A tyrosine set in a helix, among aliphatic and acidic neighbours, was the most distinctive residue of the site examined on the target, a YCII-related domain-containing protein from Actinomycetes. The binder was a nanobody, numbered here sequentially rather than by an antibody scheme. All structures were computed, and every statement about binding is a prediction from a modelled interface, not a measurement.

Target sequence: MFVVLLHYTAPESEIDMRLVDHYEWISRHYDAGDFIAAGQQHPREGAVIIARAMPRLRLDAILATDPFVLHRLARYEVIEFRALRTIPELAKYADPLTVPS

Starting nanobody: EVQLVESGGGVVQPGGSLRLSCAASGFILSDYLSYWYRQAAGIERELIASIMPDGRTSYVDSVKGRFTISRDNSENTMYLQMNSLRAEDTGLYYCAALLLLRSGGIKQYWGQGTLVTVSS

Predicted complex (target, then binder):
């Protein structure tokens, strides 16, 4: 799985003018099964996206199409981790149990 | 049934004013990210003004200082006050509303559009 940290690099008013396009982009990747969760950071300096496992190059290609990235309003930081334990609702995203936790 | 209905479009001279209305039914407008966009002939639609559920507003530079978005929650209606109109403001004006669902999808509604013509 991936933790994607979105860091805003532009004023709140410019972020707000692109929220519609960003939400449509988020929705497409939920429908494709790429994203599991997303939310706003507190304080409001960015967002967090939880993405399912995929080749890192594919994730980078997806993130490059974010309207915030395309308009230079934000940048990403990506953390990959092995989902060795999950709650039952997320079990389909867990890694194989044969891998040490 | 869910609807957004725009009104207030028309023909106006340069420097004139118009007030657009967007009446919502079937949902609570103040729960949604609400916005106006416009489309001139042969050009992609442009988001020009937005109002957040908390009342925060934002504008594209080309309309800032001339246009004001507002919302009357008791009337479930959003407005766009357009002052100092210019020929380049001519186009179809649409209101819209968007909610990001907890399930990761969106709920989005559009109006039919109202025509604004600024001509000398």

The starting nanobody, the first working design, had no reliable placement on the target, so its residues had no assignable contacts. The first variant put glycine in place of Ser30 in CDR1. Predicted binding was about the same, and the placement stayed uncertain.

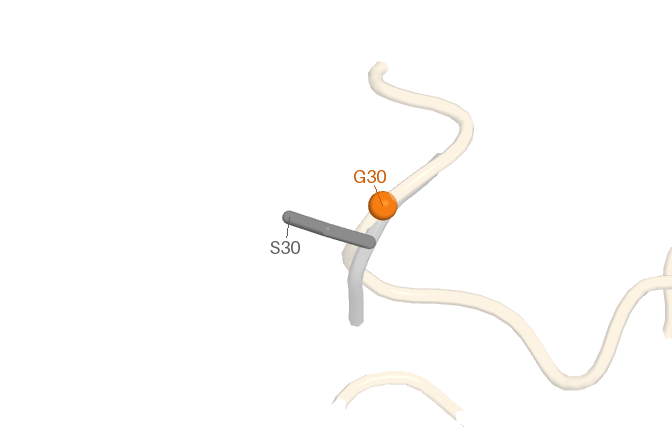
Glycine in place of Ser30, with no target residue near enough to draw; close-ups show old side chains in gray, new ones in orange and target residues in blue. Throughout, dashed lines are the polar contacts of just the one model drawn; the text follows the consensus of the predictions, so the two can differ.

Arginine in place of Gln108, in CDR3, left predicted binding essentially unchanged. The added positive charge did not settle the pose.

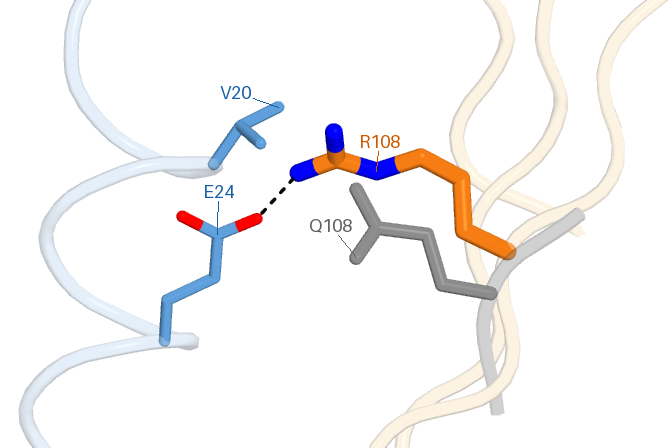
Arginine in place of Gln108, with target Val20 and Glu24.

The next variant combined valine in place of Tyr35 in CDR1 with methionine in place of Gly104 and threonine in place of Ile106 in CDR3. Predicted binding was weaker, and there were no dependable contacts to explain why.

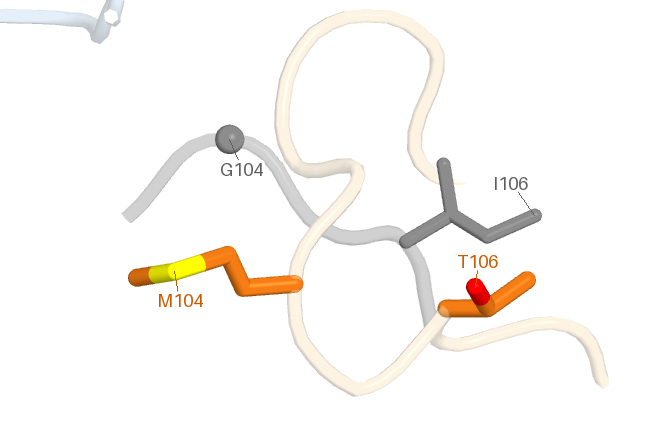
Met104 and Thr106, with the old binder laid onto the new pose and no target residue within drawing range.

With isoleucine in place of Leu33 in CDR1, predicted binding hardly moved. The pose remained unresolved, and the change was not kept.

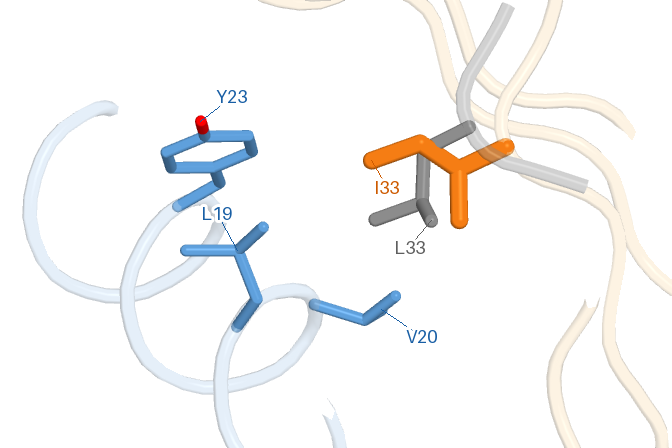
Isoleucine in place of Leu33, with target Leu19, Val20 and Tyr23.

Leucine in place of Tyr35 was paired with proline in place of Arg56 in CDR2. The pair weakened predicted binding, and neither change could be singled out as the cause.

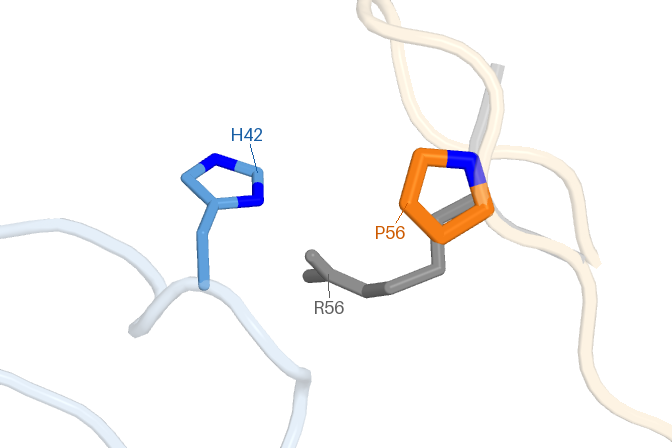
Proline in place of Arg56 near target His42, with the old binder laid onto the new pose.

Tyrosine in place of Gln108 made no appreciable difference to predicted binding. Like arginine, it left the nanobody without a defined position.

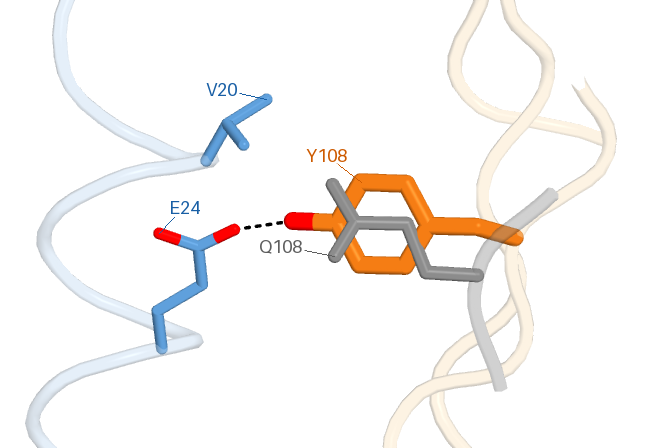
Tyrosine in place of Gln108, with target Val20 and Glu24.

Leucine in place of Tyr35 was then combined with lysine in place of Gly104. Predicted binding was weaker, and the pose was still uncertain. All three weaker variants so far had lost Tyr35, which suggested that it mattered, although it was never changed alone.

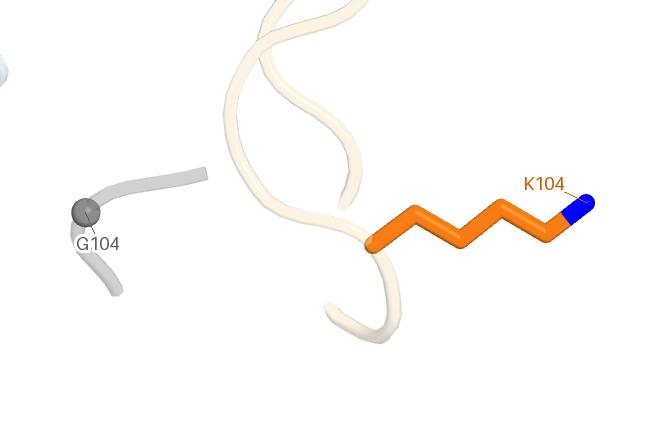
Lysine in place of Gly104, with the old binder laid onto the new pose and no target residue near enough to show.

Phenylalanine in place of Leu98, in CDR3, gave stronger predicted binding, and this variant became the working design. The nanobody now adopted a credible pose, with Phe98 resting against target Val20. The broad ring probably covered this small nonpolar side chain better than leucine had.

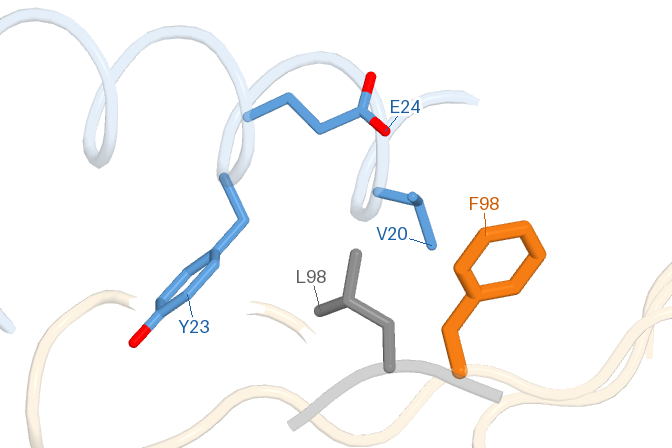
Phenylalanine in place of Leu98, with target Val20, Tyr23 and Glu24.

The following variant had glycine in place of Tyr35 and asparagine in place of Leu100. In the working design, Tyr35 hydrogen-bonded to the backbone of target Asp16 and lay against Val20, while Leu100 in CDR3 met target Tyr23. Predicted binding became far weaker. The defined pose disappeared, plausibly because glycine removed both a ring and a hydrogen bond while asparagine made a nonpolar contact polar.

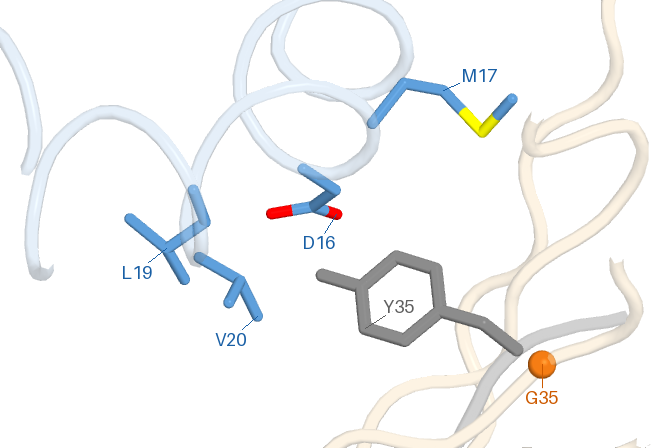
Glycine in place of Tyr35, laid onto the earlier pose, with target Asp16, Met17, Leu19 and Val20.

Isoleucine in place of Leu33 returned, now with leucine in place of Ile106. Leu33 had touched target Leu19, and Ile106 had touched target Tyr23 and Glu24. Predicted binding was stronger, and both changes were carried forward. Ile33 reached target Val20 and Tyr23 as well as Leu19, while Leu106 kept its predecessor's partners. Elsewhere, binder Tyr35 gained a hydrogen bond to the backbone of target Val20, and the backbone of binder Leu101 lost one to Tyr23. Altered branching may have improved the fit around the helix. Since Ile33 alone had been neutral earlier, the gain could have come from Leu106, or from Ile33 in its new surroundings.

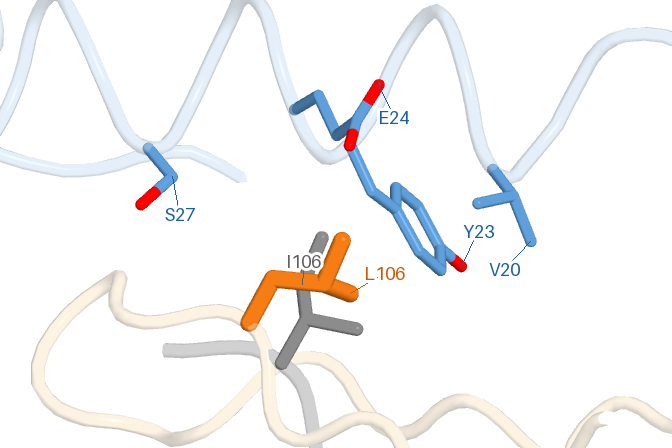
Leucine in place of Ile106, with target Val20, Tyr23, Glu24 and Ser27.

Three CDR3 changes came next: methionine in place of Leu100, glutamate in place of Gly104 and lysine in place of Gln108. Leu100 had leaned on target Tyr23, the Gly104 backbone had hydrogen-bonded to target Ser27, and Gln108 had only grazed target Glu24. The combination strengthened predicted binding and became the working design. Met100 stayed against Tyr23, Glu104 made no lasting contact, and Lys108 lay along Glu24 and formed a salt bridge with it. That charge pairing was the likeliest source of the gain, though no variant isolated it. Arginine there had not helped earlier, perhaps because the pose was then unsettled.

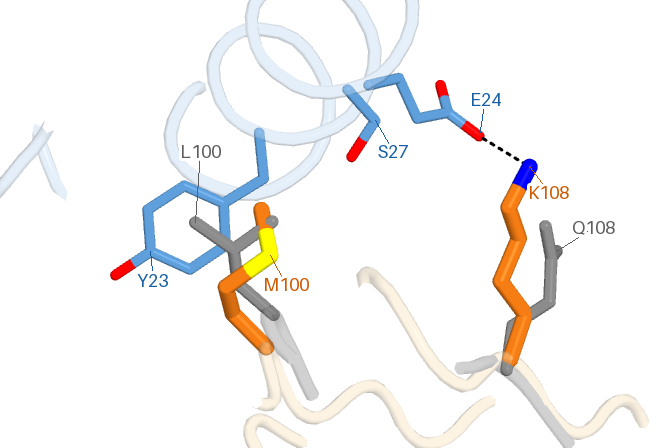
Methionine in place of Leu100 and lysine in place of Gln108, with target Tyr23, Glu24 and Ser27.

In CDR2, isoleucine in place of Ser50 accompanied phenylalanine in place of Tyr59. Both old residues had brushed target Met17, and Ser50 had also brushed Asp16. Predicted binding was much weaker, and the nanobody could no longer be placed reliably. Such light contacts did not explain the loss, although isoleucine may have crowded a space suited to serine.

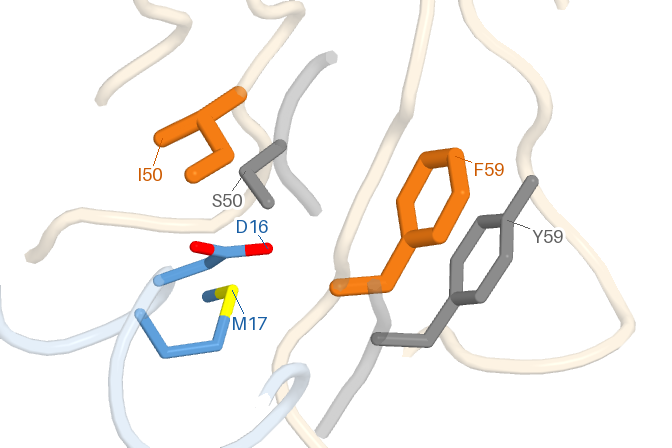
Isoleucine in place of Ser50 and phenylalanine in place of Tyr59, with target Asp16 and Met17.

Another variant put tryptophan in place of Phe98, threonine in place of Leu106 and asparagine in place of Lys108. On the target, Phe98 had covered Val20, Leu106 had met Tyr23 and Glu24, and Lys108 had paired with Glu24. The result was far weaker predicted binding. Trp98 spread across Val20, Tyr23 and Glu24, while Thr106 kept Tyr23 and made a backbone hydrogen bond to target Ser27. Asn108 hydrogen-bonded to Glu24, and binder Met52 gained contact with target Leu19. These additions apparently did not make up for the lost salt bridge and leucine surface, or else the larger ring fitted poorly.

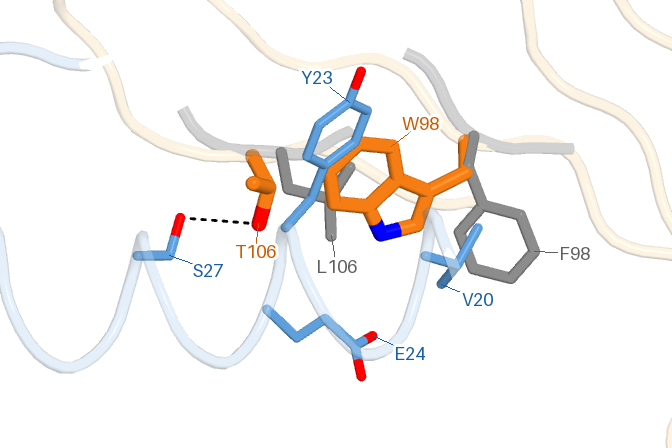
Threonine in place of Leu106 and tryptophan in place of Phe98, with target Val20, Tyr23, Glu24 and Ser27.

Glycine in place of Arg102, isoleucine in place of Leu106 and leucine in place of Lys107 were tried together. Of the old residues, only Leu106 had consistently touched the target, at Tyr23 and Glu24. Predicted binding weakened sharply. Ile106 retained both partners, the other two positions still made no lasting contact, and binder Ser103 gained contact with target Tyr30. The contacts thus left the result unexplained. Possible causes included a more flexible loop and the loss of two positive charges near an acidic site.

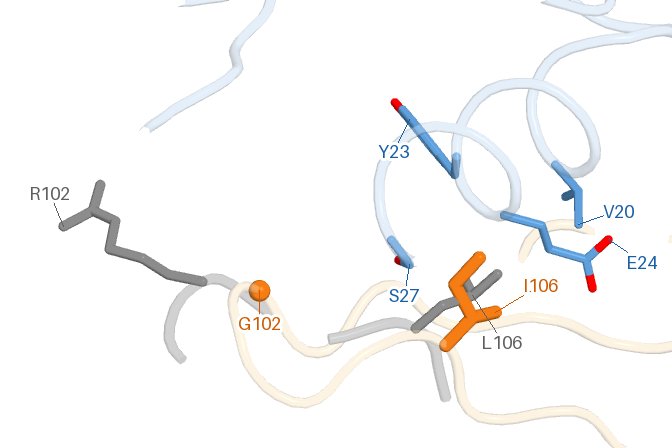
Isoleucine in place of Leu106 and glycine in place of Arg102, with target Val20, Tyr23, Glu24 and Ser27.

Phenylalanine in place of Ile33 was combined with lysine in place of Met52 and asparagine in place of Lys108. Ile33 had nestled among target Leu19, Val20 and Tyr23, Met52 had rested on target Asp16, and Lys108 had bridged to Glu24. Predicted binding was far weaker, with no trustworthy pose. The ring may have been too bulky for position 33, and this was the second large loss to involve removing Lys108.

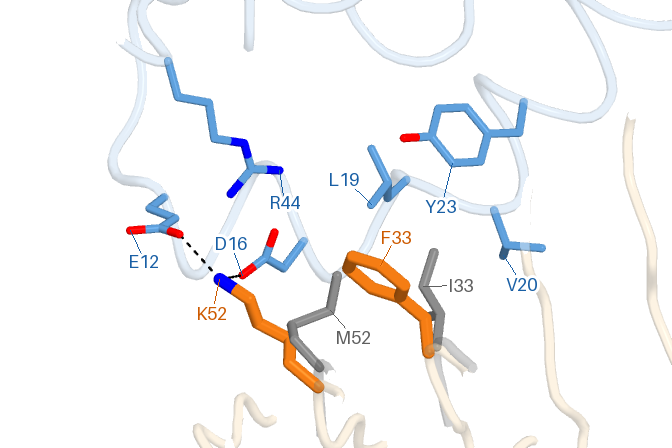
Lysine in place of Met52 and phenylalanine in place of Ile33, with target Glu12, Asp16, Leu19, Val20, Tyr23 and Arg44.

A further variant carried phenylalanine in place of Ser58, methionine in place of Tyr59 and isoleucine in place of Phe98. Ser58 had hydrogen-bonded to the backbone of target Ser13 and touched both Ser13 and Met17. Tyr59 had skimmed Met17, and Phe98 had covered Val20. Much weaker predicted binding followed, and the pose became uncertain. Phenylalanine could not supply the serine's side-chain hydrogen bond, and isoleucine, like the original leucine, may have covered Val20 poorly.

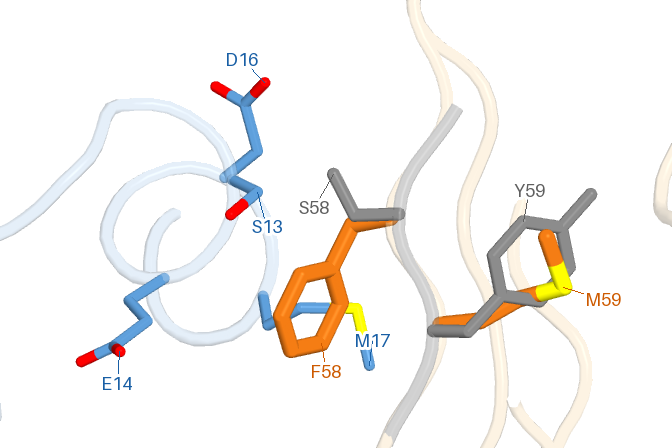
Phe58 and Met59, laid onto the earlier pose, with target Ser13, Glu14, Asp16 and Met17.

The best design overall differed from the start by Ile33, Phe98, Met100, Glu104, Leu106 and Lys108. Its predicted binding was far stronger than the starting nanobody's, and its interface was modelled with confidence.

Final nanobody: EVQLVESGGGVVQPGGSLRLSCAASGFILSDYISYWYRQAAGIERELIASIMPDGRTSYVDSVKGRFTISRDNSENTMYLQMNSLRAEDTGLYYCAAFLMLRSEGLKKYWGQGTLVTVSS

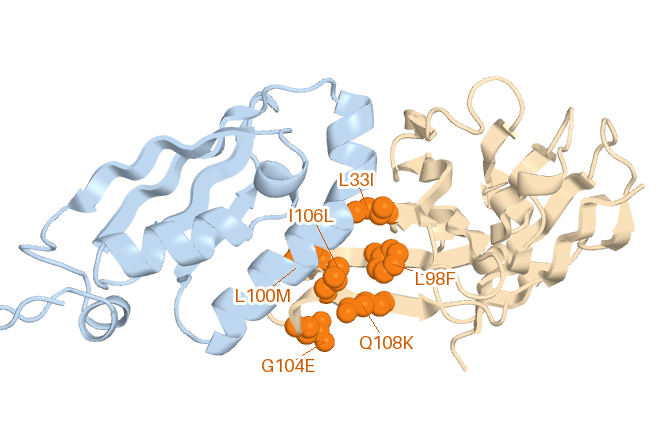
The final complex, with the target in pale blue, the binder in pale orange and side chains that differ from the start as orange spheres.

The predictions favored a nonpolar cover over target Leu19, Val20 and Tyr23. The binder supplied it with aromatic rings at Tyr35 and Phe98 and medium-sized hydrophobic side chains at Ile33, Met100 and Leu106, while framework Leu47 met target Met17 and Met52 rested on Asp16. Polar contacts completed the interface: Tyr35 and the small Ser58 hydrogen-bonded to the target backbone, Lys108 paired with target Glu24, and Arg56 paired with target Glu12 and Asp16 despite lying near target Arg44. The changes to avoid, all inferred from combined variants, were removing Tyr35 or Lys108, replacing Phe98 with a larger ring or an aliphatic chain, adding bulk at positions 33, 50 or 58, making positions 100 or 106 polar, and stripping positive charge from CDR3.